The target is a bacterial phosphatidylethanolamine-binding protein.

Target sequence: MLNRTSIHPEHAMELRSPAFEPGGAVPQRHTGDGADASVPLSWSDAPAGTAEFALIVDDPDAPTDEPWVHWVVYGLPEDTRELPEGIPRGESPAPLRGAFQGVNSFSDDRIGYRGPAPPRGHGPHHYRFTLYALRRRLDLPPGVTKEELVDAMNGLVLDTARLTGVYER

Starting binder, a 66-residue minibinder and the first parent: DIFEEGLRAAQENPHRLRTFLSALRMIARRGADPEEQRRVMELFVAWVRDAEEHPEDYGNPDDPRW

The structures and the binding effects described here are all computed, not measured, and any of them could be mistaken.

What happens if the parent takes two substitutions at once, F44I in helix 3 and D57E in the loop after it? The modelled interface deteriorates badly, and the parent stays. In the parent, the binder's Phe44 only grazes the target's Pro63, while Asp57 forms a salt bridge with Arg120 and sits near the like-charged Asp33. The variant settles into no reliable placement, so its new contacts cannot be read. Glu57 would keep the negative charge, so lost charge is not the explanation, and the contacts offer no other.

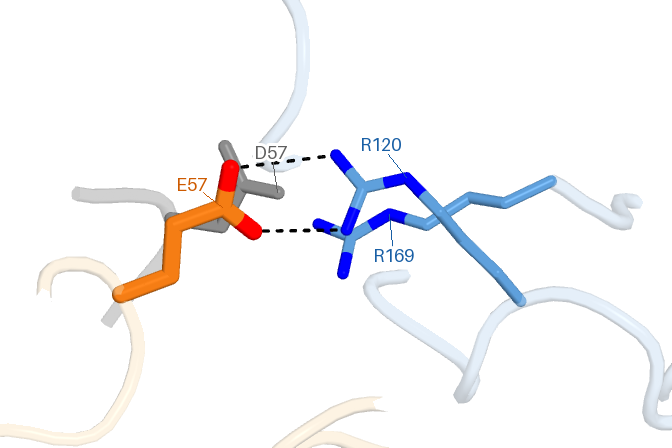
The binder's D57E substitution, with the old side chain in gray, the new one in orange, and the target's Arg120 and Arg169 in blue. In every panel, a dashed line is a polar contact in that particular model; the text goes by what most predictions agree on, which may be fewer bonds.

Now R29T, in helix 2, together with D57N: does the parent tolerate them? No, the predicted effect is strongly negative, and neither substitution is kept. Arg29 forms salt bridges with the target's Asp65 and Glu66, and Asp57 forms one with Arg120. Again the model finds no dependable pose. A likely reason is charge: threonine and asparagine are both neutral, so neither can replace the salt bridges.

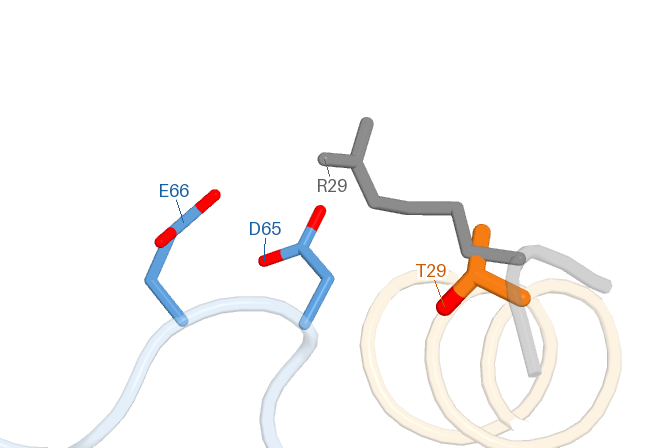
The binder's R29T substitution beside the target's Asp65 and Glu66.

What about D50E in helix 3 with W66F at the chain's end? This pair is expected to hurt binding severely, so the parent is unchanged. Asp50 packs against Pro119 and Arg120 and forms a salt bridge with Arg120. Trp66 lies against a broad patch, Ala62, Pro63, Thr64, Trp68, Pro119, His122 and His125, and its backbone hydrogen-bonds to Ala117 and Tyr127. No trustworthy pose emerges for the variant. Both substitutions are conservative, and the contacts don't say which one does the damage.

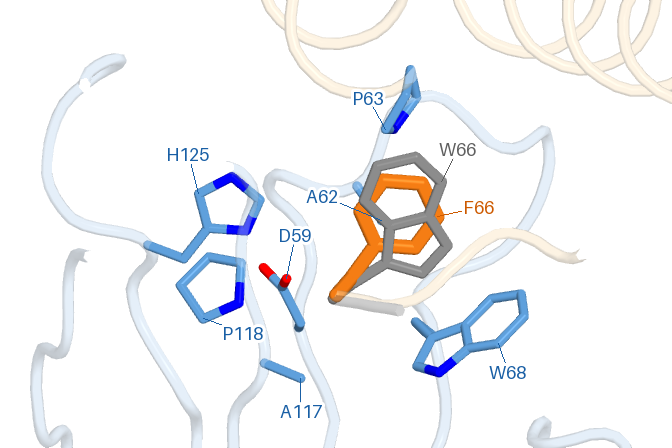
The binder's W66F substitution, with the target's Asp59, Ala62, Pro63, Trp68, Ala117, Pro118 and His125.

Suppose W66F is instead paired with G59D, in the same closing loop. The modelled interface improves, and both substitutions carry forward into a new parent. Gly59 has no steady contact with the target. The binder's Asp59 forms a salt bridge with Arg114, and its side chain hydrogen-bonds to the backbone of Asp108, despite the like charge there. Phe66 loses Thr64 and His122 but keeps the rest of its packing and both backbone bonds. The new salt bridge may well help, though the pair is never separated.

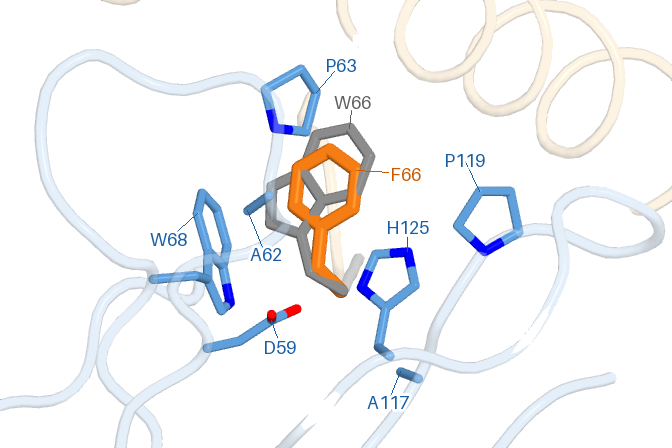
The binder's W66F substitution, with the target's Asp59, Ala62, Pro63, Trp68, Ala117, Pro119 and His125.

Would D50E fare better beside R65E, in the closing loop? It does not: the pair is predicted to diminish binding greatly, and the parent holds. Glu50 keeps the salt bridge with Arg120 but loses its packing on Pro119. Arg65 lies against Phe106 and Ala117, near the like-charged Arg169; Glu65 reaches only Phe106. Elsewhere, Arg39 loses its backbone bond to His122, and Leu43 its packing on Ala62 and Pro119. Glutamate is shorter than arginine, which may explain the lost contact with Ala117.

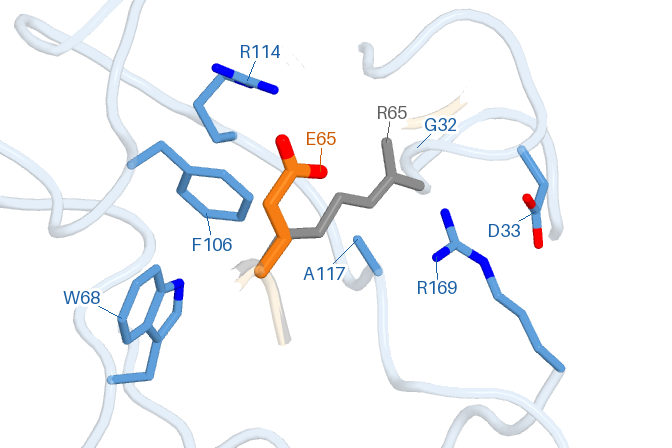
The binder's R65E substitution, with the target's Gly32, Asp33, Trp68, Phe106, Arg114, Ala117 and Arg169.

Can helix 2 accept S22M and R29Y? The predicted effect is heavily negative, and the parent remains. Ser22 hydrogen-bonds to the backbone of the target's Asp65 through both its own backbone and its side chain. Met22 loses both bonds and packs on Thr64 and Asp65 instead. Arg29 gives up its salt bridges with Asp65 and Glu66, and Tyr29 finds no steady partner. Tyrosine has no positive charge to offer this acidic pair, a plausible part of the loss.

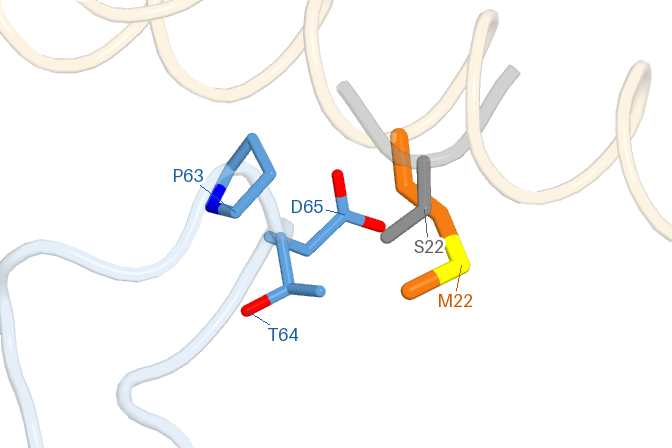
The binder's S22M substitution beside the target's Pro63, Thr64 and Asp65.

What do L43T, in helix 3, and R65Y do together? They are expected to hurt binding a great deal, so neither is retained. Leu43 packs on Ala62, Pro63, Pro119, His122 and His125, and its backbone bonds to His122. Arg65 again covers Phe106 and Ala117. The variant has no pose firm enough to show what replaces these contacts, and the cause stays open.

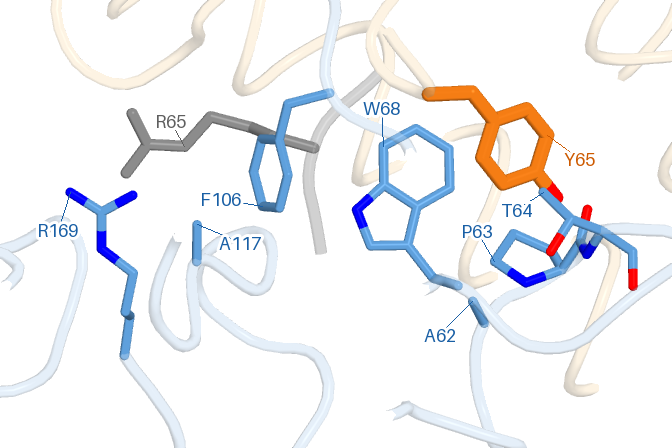
The binder's R65Y substitution, laid onto the earlier design's pose, with the target's Ala62, Pro63, Thr64, Trp68, Phe106, Ala117 and Arg169.

Next come two small changes in helix 3, F44L and A46V. Small in effect too? Far from it: the modelled interface deteriorates sharply, and the parent stands. Phe44 merely brushes Pro63, and Ala46 packs on Pro119. The model cannot place the variant with confidence. Valine is bulkier than alanine, so crowding near Pro119 is one possibility.

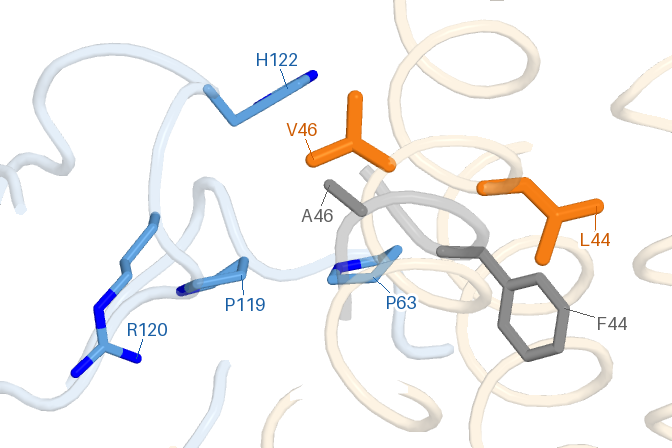
The binder's A46V and F44L substitutions, laid onto the earlier design's pose, with the target's Pro63, Pro119, Arg120 and His122.

If lysine replaces arginine in R29K while F66L alters the closing loop, is the charge at position 29 enough? Not in this pairing, which is predicted to diminish binding severely; the parent is kept. Arg29 pairs with Asp65 and Glu66, while Phe66 packs on Ala62, Pro63, Trp68, Pro119 and His125. No secure pose shows what becomes of them. Leucine lacks an aromatic ring, which may matter in a pocket containing Trp68 and His125.

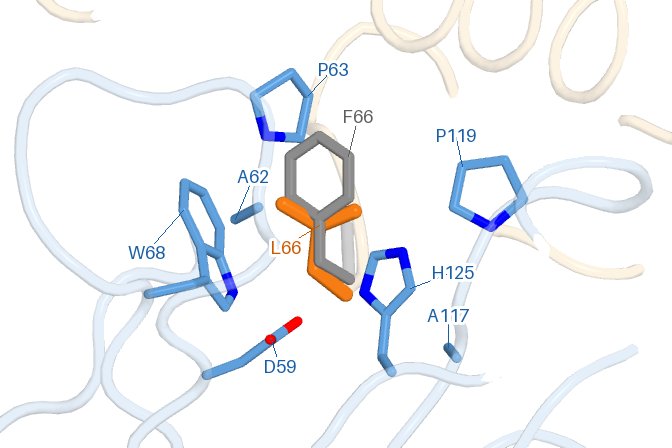
The binder's F66L substitution, with the target's Asp59, Ala62, Pro63, Trp68, Ala117, Pro119 and His125.

And R29K with F44Y? This pair is predicted to boost binding by a large margin, and both substitutions enter the new parent. Lys29 keeps the salt bridge with Glu66 and its side chain bonds to the backbone of Asp65, though the salt bridge with Asp65 goes. Tyr44 still only skims Pro63. Ser22 gains a bond to Asp65 and Phe66 packing on His122, while Arg30 loses a bond to Pro60, Arg39 one to His122, and Leu43 its contact with Ala62. Lysine preserves the positive charge, but such mixed changes don't account for so large a gain.

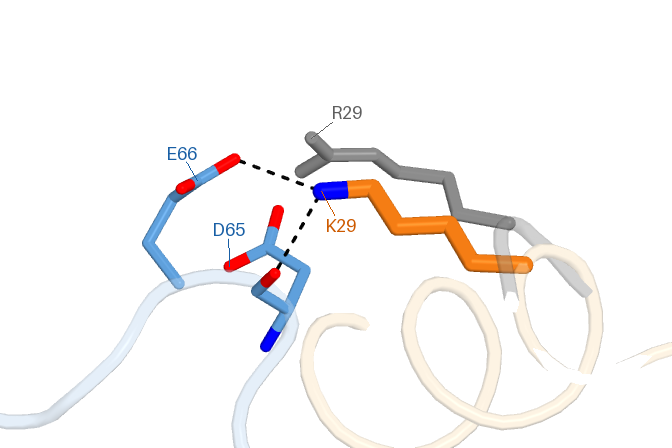
The binder's R29K substitution beside the target's Asp65 and Glu66.

What of A46E and D50T, one turn apart in helix 3? The predicted effect is strongly negative, so the parent is untouched. Ala46 lightly touches Pro119, Arg120, Gly121 and His122; Asp50 packs on Pro119 and Arg120 and forms a salt bridge with Arg120. The variant yields no pose to rely on. Threonine carries no charge for Arg120, which probably contributes.

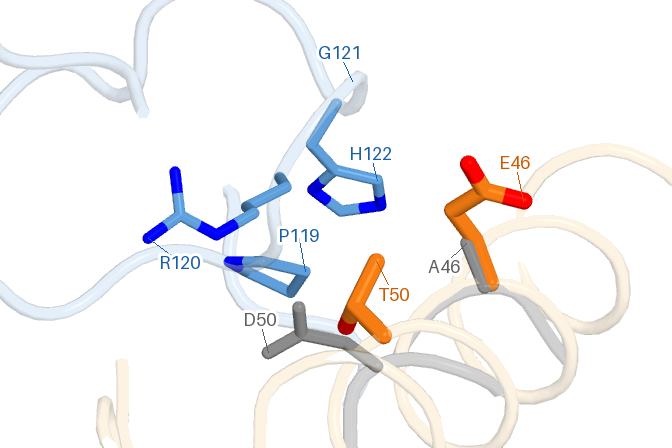
The binder's D50T and A46E substitutions, with the target's Pro119, Arg120, Gly121 and His122.

Could L43G, which removes a whole side chain from helix 3, work alongside D63E in the closing loop? The modelled interface improves, and the pair is carried forward. Gly43 loses Leu43's packing on Pro63 and His122, but keeps the backbone bond to His122, which needs no side chain. Glu63 still packs on Ser107 but loses Asp63's hydrogen bond to it. Lys29 regains a salt bridge with Asp65, and Arg30 and Arg39 regain bonds to Pro60 and His122. Against that, Ser22 loses one bond to Asp65, and Phe66 its packing on His122 and His125.

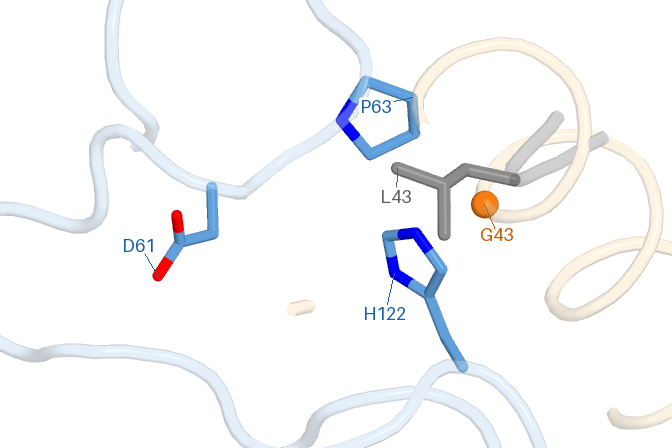
The binder's L43G substitution, with the target's Asp61, Pro63 and His122.

How does this parent respond to A23I in helix 2 and E63N? They are expected to hurt binding badly, and both are dropped. Ile23 still packs on Pro63, as Ala23 does, and Asn63 trades packing on Ser107 for a hydrogen bond. Met26 gains contact with Asp65, yet Ser22 loses both bonds to that residue's backbone, and Arg25 its packing there. Isoleucine's extra bulk may disturb its neighbors in helix 2.

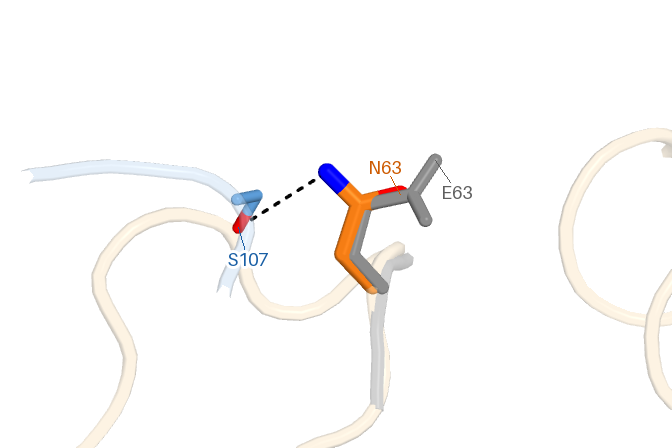
The binder's E63N substitution beside the target's Ser107.

What if helix 3 takes E42K and D50H? The modelled interface plainly deteriorates, and the parent survives. Lys42 packs on His122, which Glu42 hardly reaches. His50 packs on Pro119, Arg120 and Arg169 and its side chain bonds to the backbone of Arg120, but the salt bridge is gone. Arg39 gains a salt bridge with Asp61, His54 a bond to Arg120, and Phe66 contact with His125; Asp57 loses its salt bridge with Arg169, and the binder's Asp59 its bond to Asp108. Losing the negative charge opposite Arg120 may outweigh the gains.

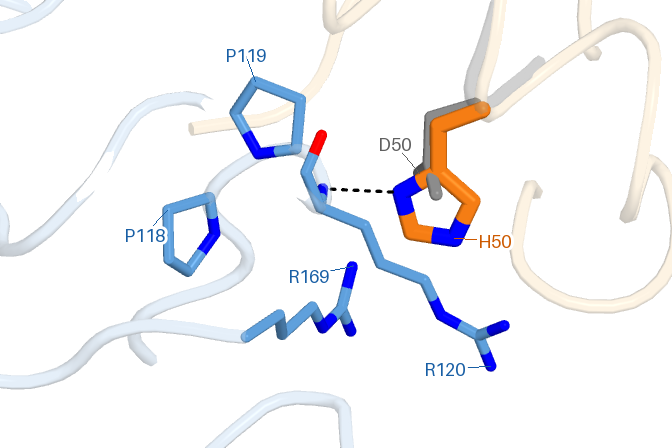
The binder's D50H substitution, with the target's Pro118, Pro119, Arg120 and Arg169.

Does V40E in helix 3, paired with R65M, do any better? No, it is predicted to diminish binding clearly, so the parent continues. Val40 packs on Pro63, whereas Glu40 makes only glancing contact with Asp61, Ala62 and Pro63. Met65 keeps Arg65's packing on Phe106 and Ala117, without a like charge near Arg114 and Arg169. Phe66 gains His125, but Met26 loses Pro63, and two salt bridges vanish: Lys29 with Asp65, and Asp57 with Arg169. A charged glutamate seems a poor match for Pro63, especially near the acidic Asp61.

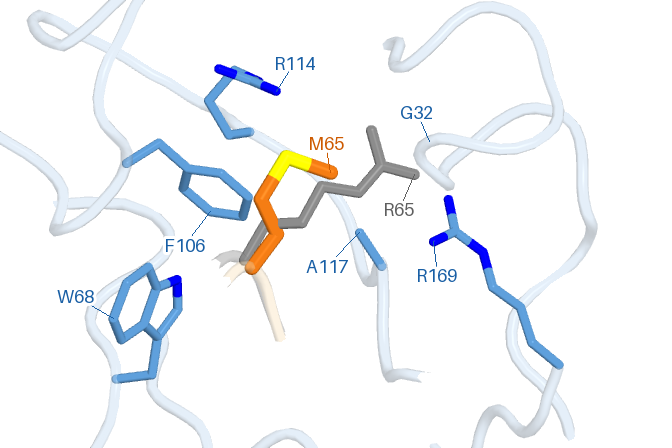
The binder's R65M substitution, with the target's Gly32, Trp68, Phe106, Arg114, Ala117 and Arg169.

Threonine resembles serine, so is S22T harmless when combined with R65H? Here the predicted effect is severely negative, and the parent is retained. Thr22 packs on Thr64 and Asp65 but loses both of Ser22's bonds to the Asp65 backbone. His65 packs on Phe106 and Ala117 as before, and adds Trp68. Phe66 gains His125, while Ala23 loses Pro63 and Lys29 loses both its links to Asp65. Threonine keeps the hydroxyl, so its extra bulk is the likelier problem at position 22.

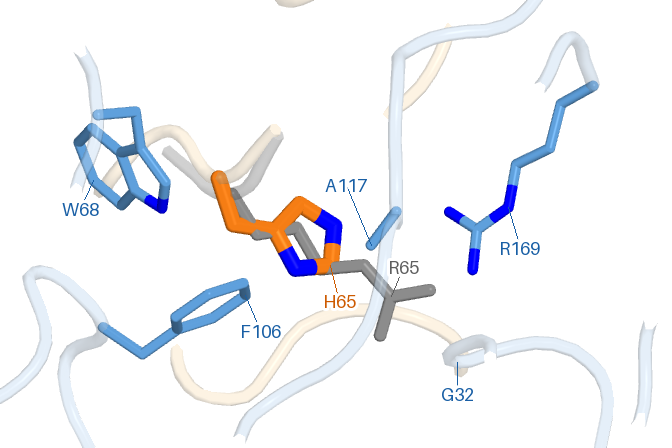
The binder's R65H substitution, with the target's Gly32, Trp68, Phe106, Ala117 and Arg169.

Finally, what do M26A in helix 2 and R39H in helix 3 change? Almost nothing: the predicted effect is neutral, and the parent stays. Ala26 keeps Thr64 but loses Met26's contacts with Ala62 and Pro63. His39 keeps the backbone bond to His122, and adds packing and a hydrogen bond to that residue in place of Arg39's side-chain bond to its backbone. The gains at His122 may offset the losses at position 26.

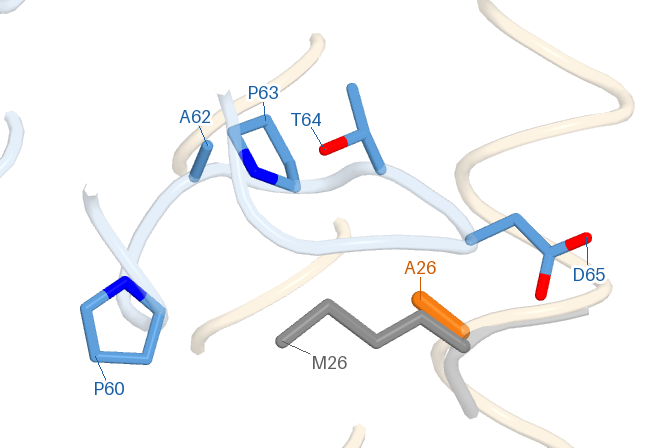
The binder's M26A substitution, with the target's Pro60, Ala62, Pro63, Thr64 and Asp65.

So which design leads overall? It is the parent carrying R29K, F44Y, L43G, G59D, D63E and W66F, predicted to bind far better than the start.

Best design: DIFEEGLRAAQENPHRLRTFLSALRMIAKRGADPEEQRRVMEGYVAWVRDAEEHPEDYDNPDEPRF

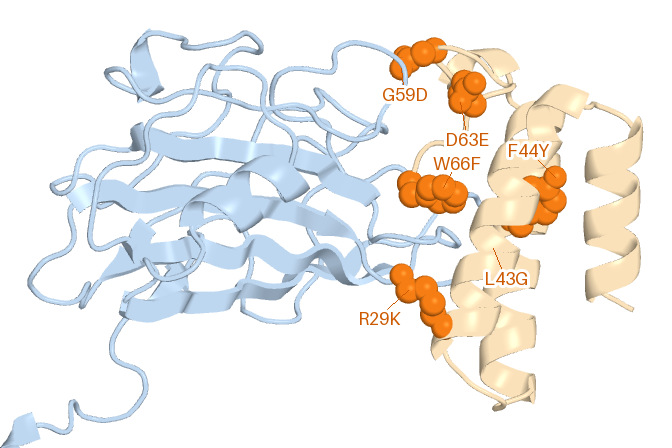
The whole complex, with the target in pale blue, the binder in pale orange, and the side chains that differ from the start as orange spheres.

What, then, does this target want from a binder? The predictions favor a small residue at 22, where serine bonds to the Asp65 backbone, and a positive charge at 29 facing Asp65 and Glu66. Lysine serves there, though only in the right company. They favor aspartate at 50 and 57, opposite Arg120; even glutamate fails at both, always beside another substitution. An aromatic residue suits 66, and perhaps 44, where the contacts explain little. Arginine at 65 outlasts every replacement tried, and aspartate at 59, near Arg114, arrives with an improvement.

What is best avoided? Probably bulk at 23 and 46, a charge at 40 against Pro63, and neutral residues at 29 or 50. Position 43 accepts glycine but not threonine in the pairs tried, so its backbone bond to His122 may matter more than its side chain. Positions 26 and 39 look more forgiving, at least when changed together. Since every variant changes two residues, each of these lessons remains a lead, not a proof.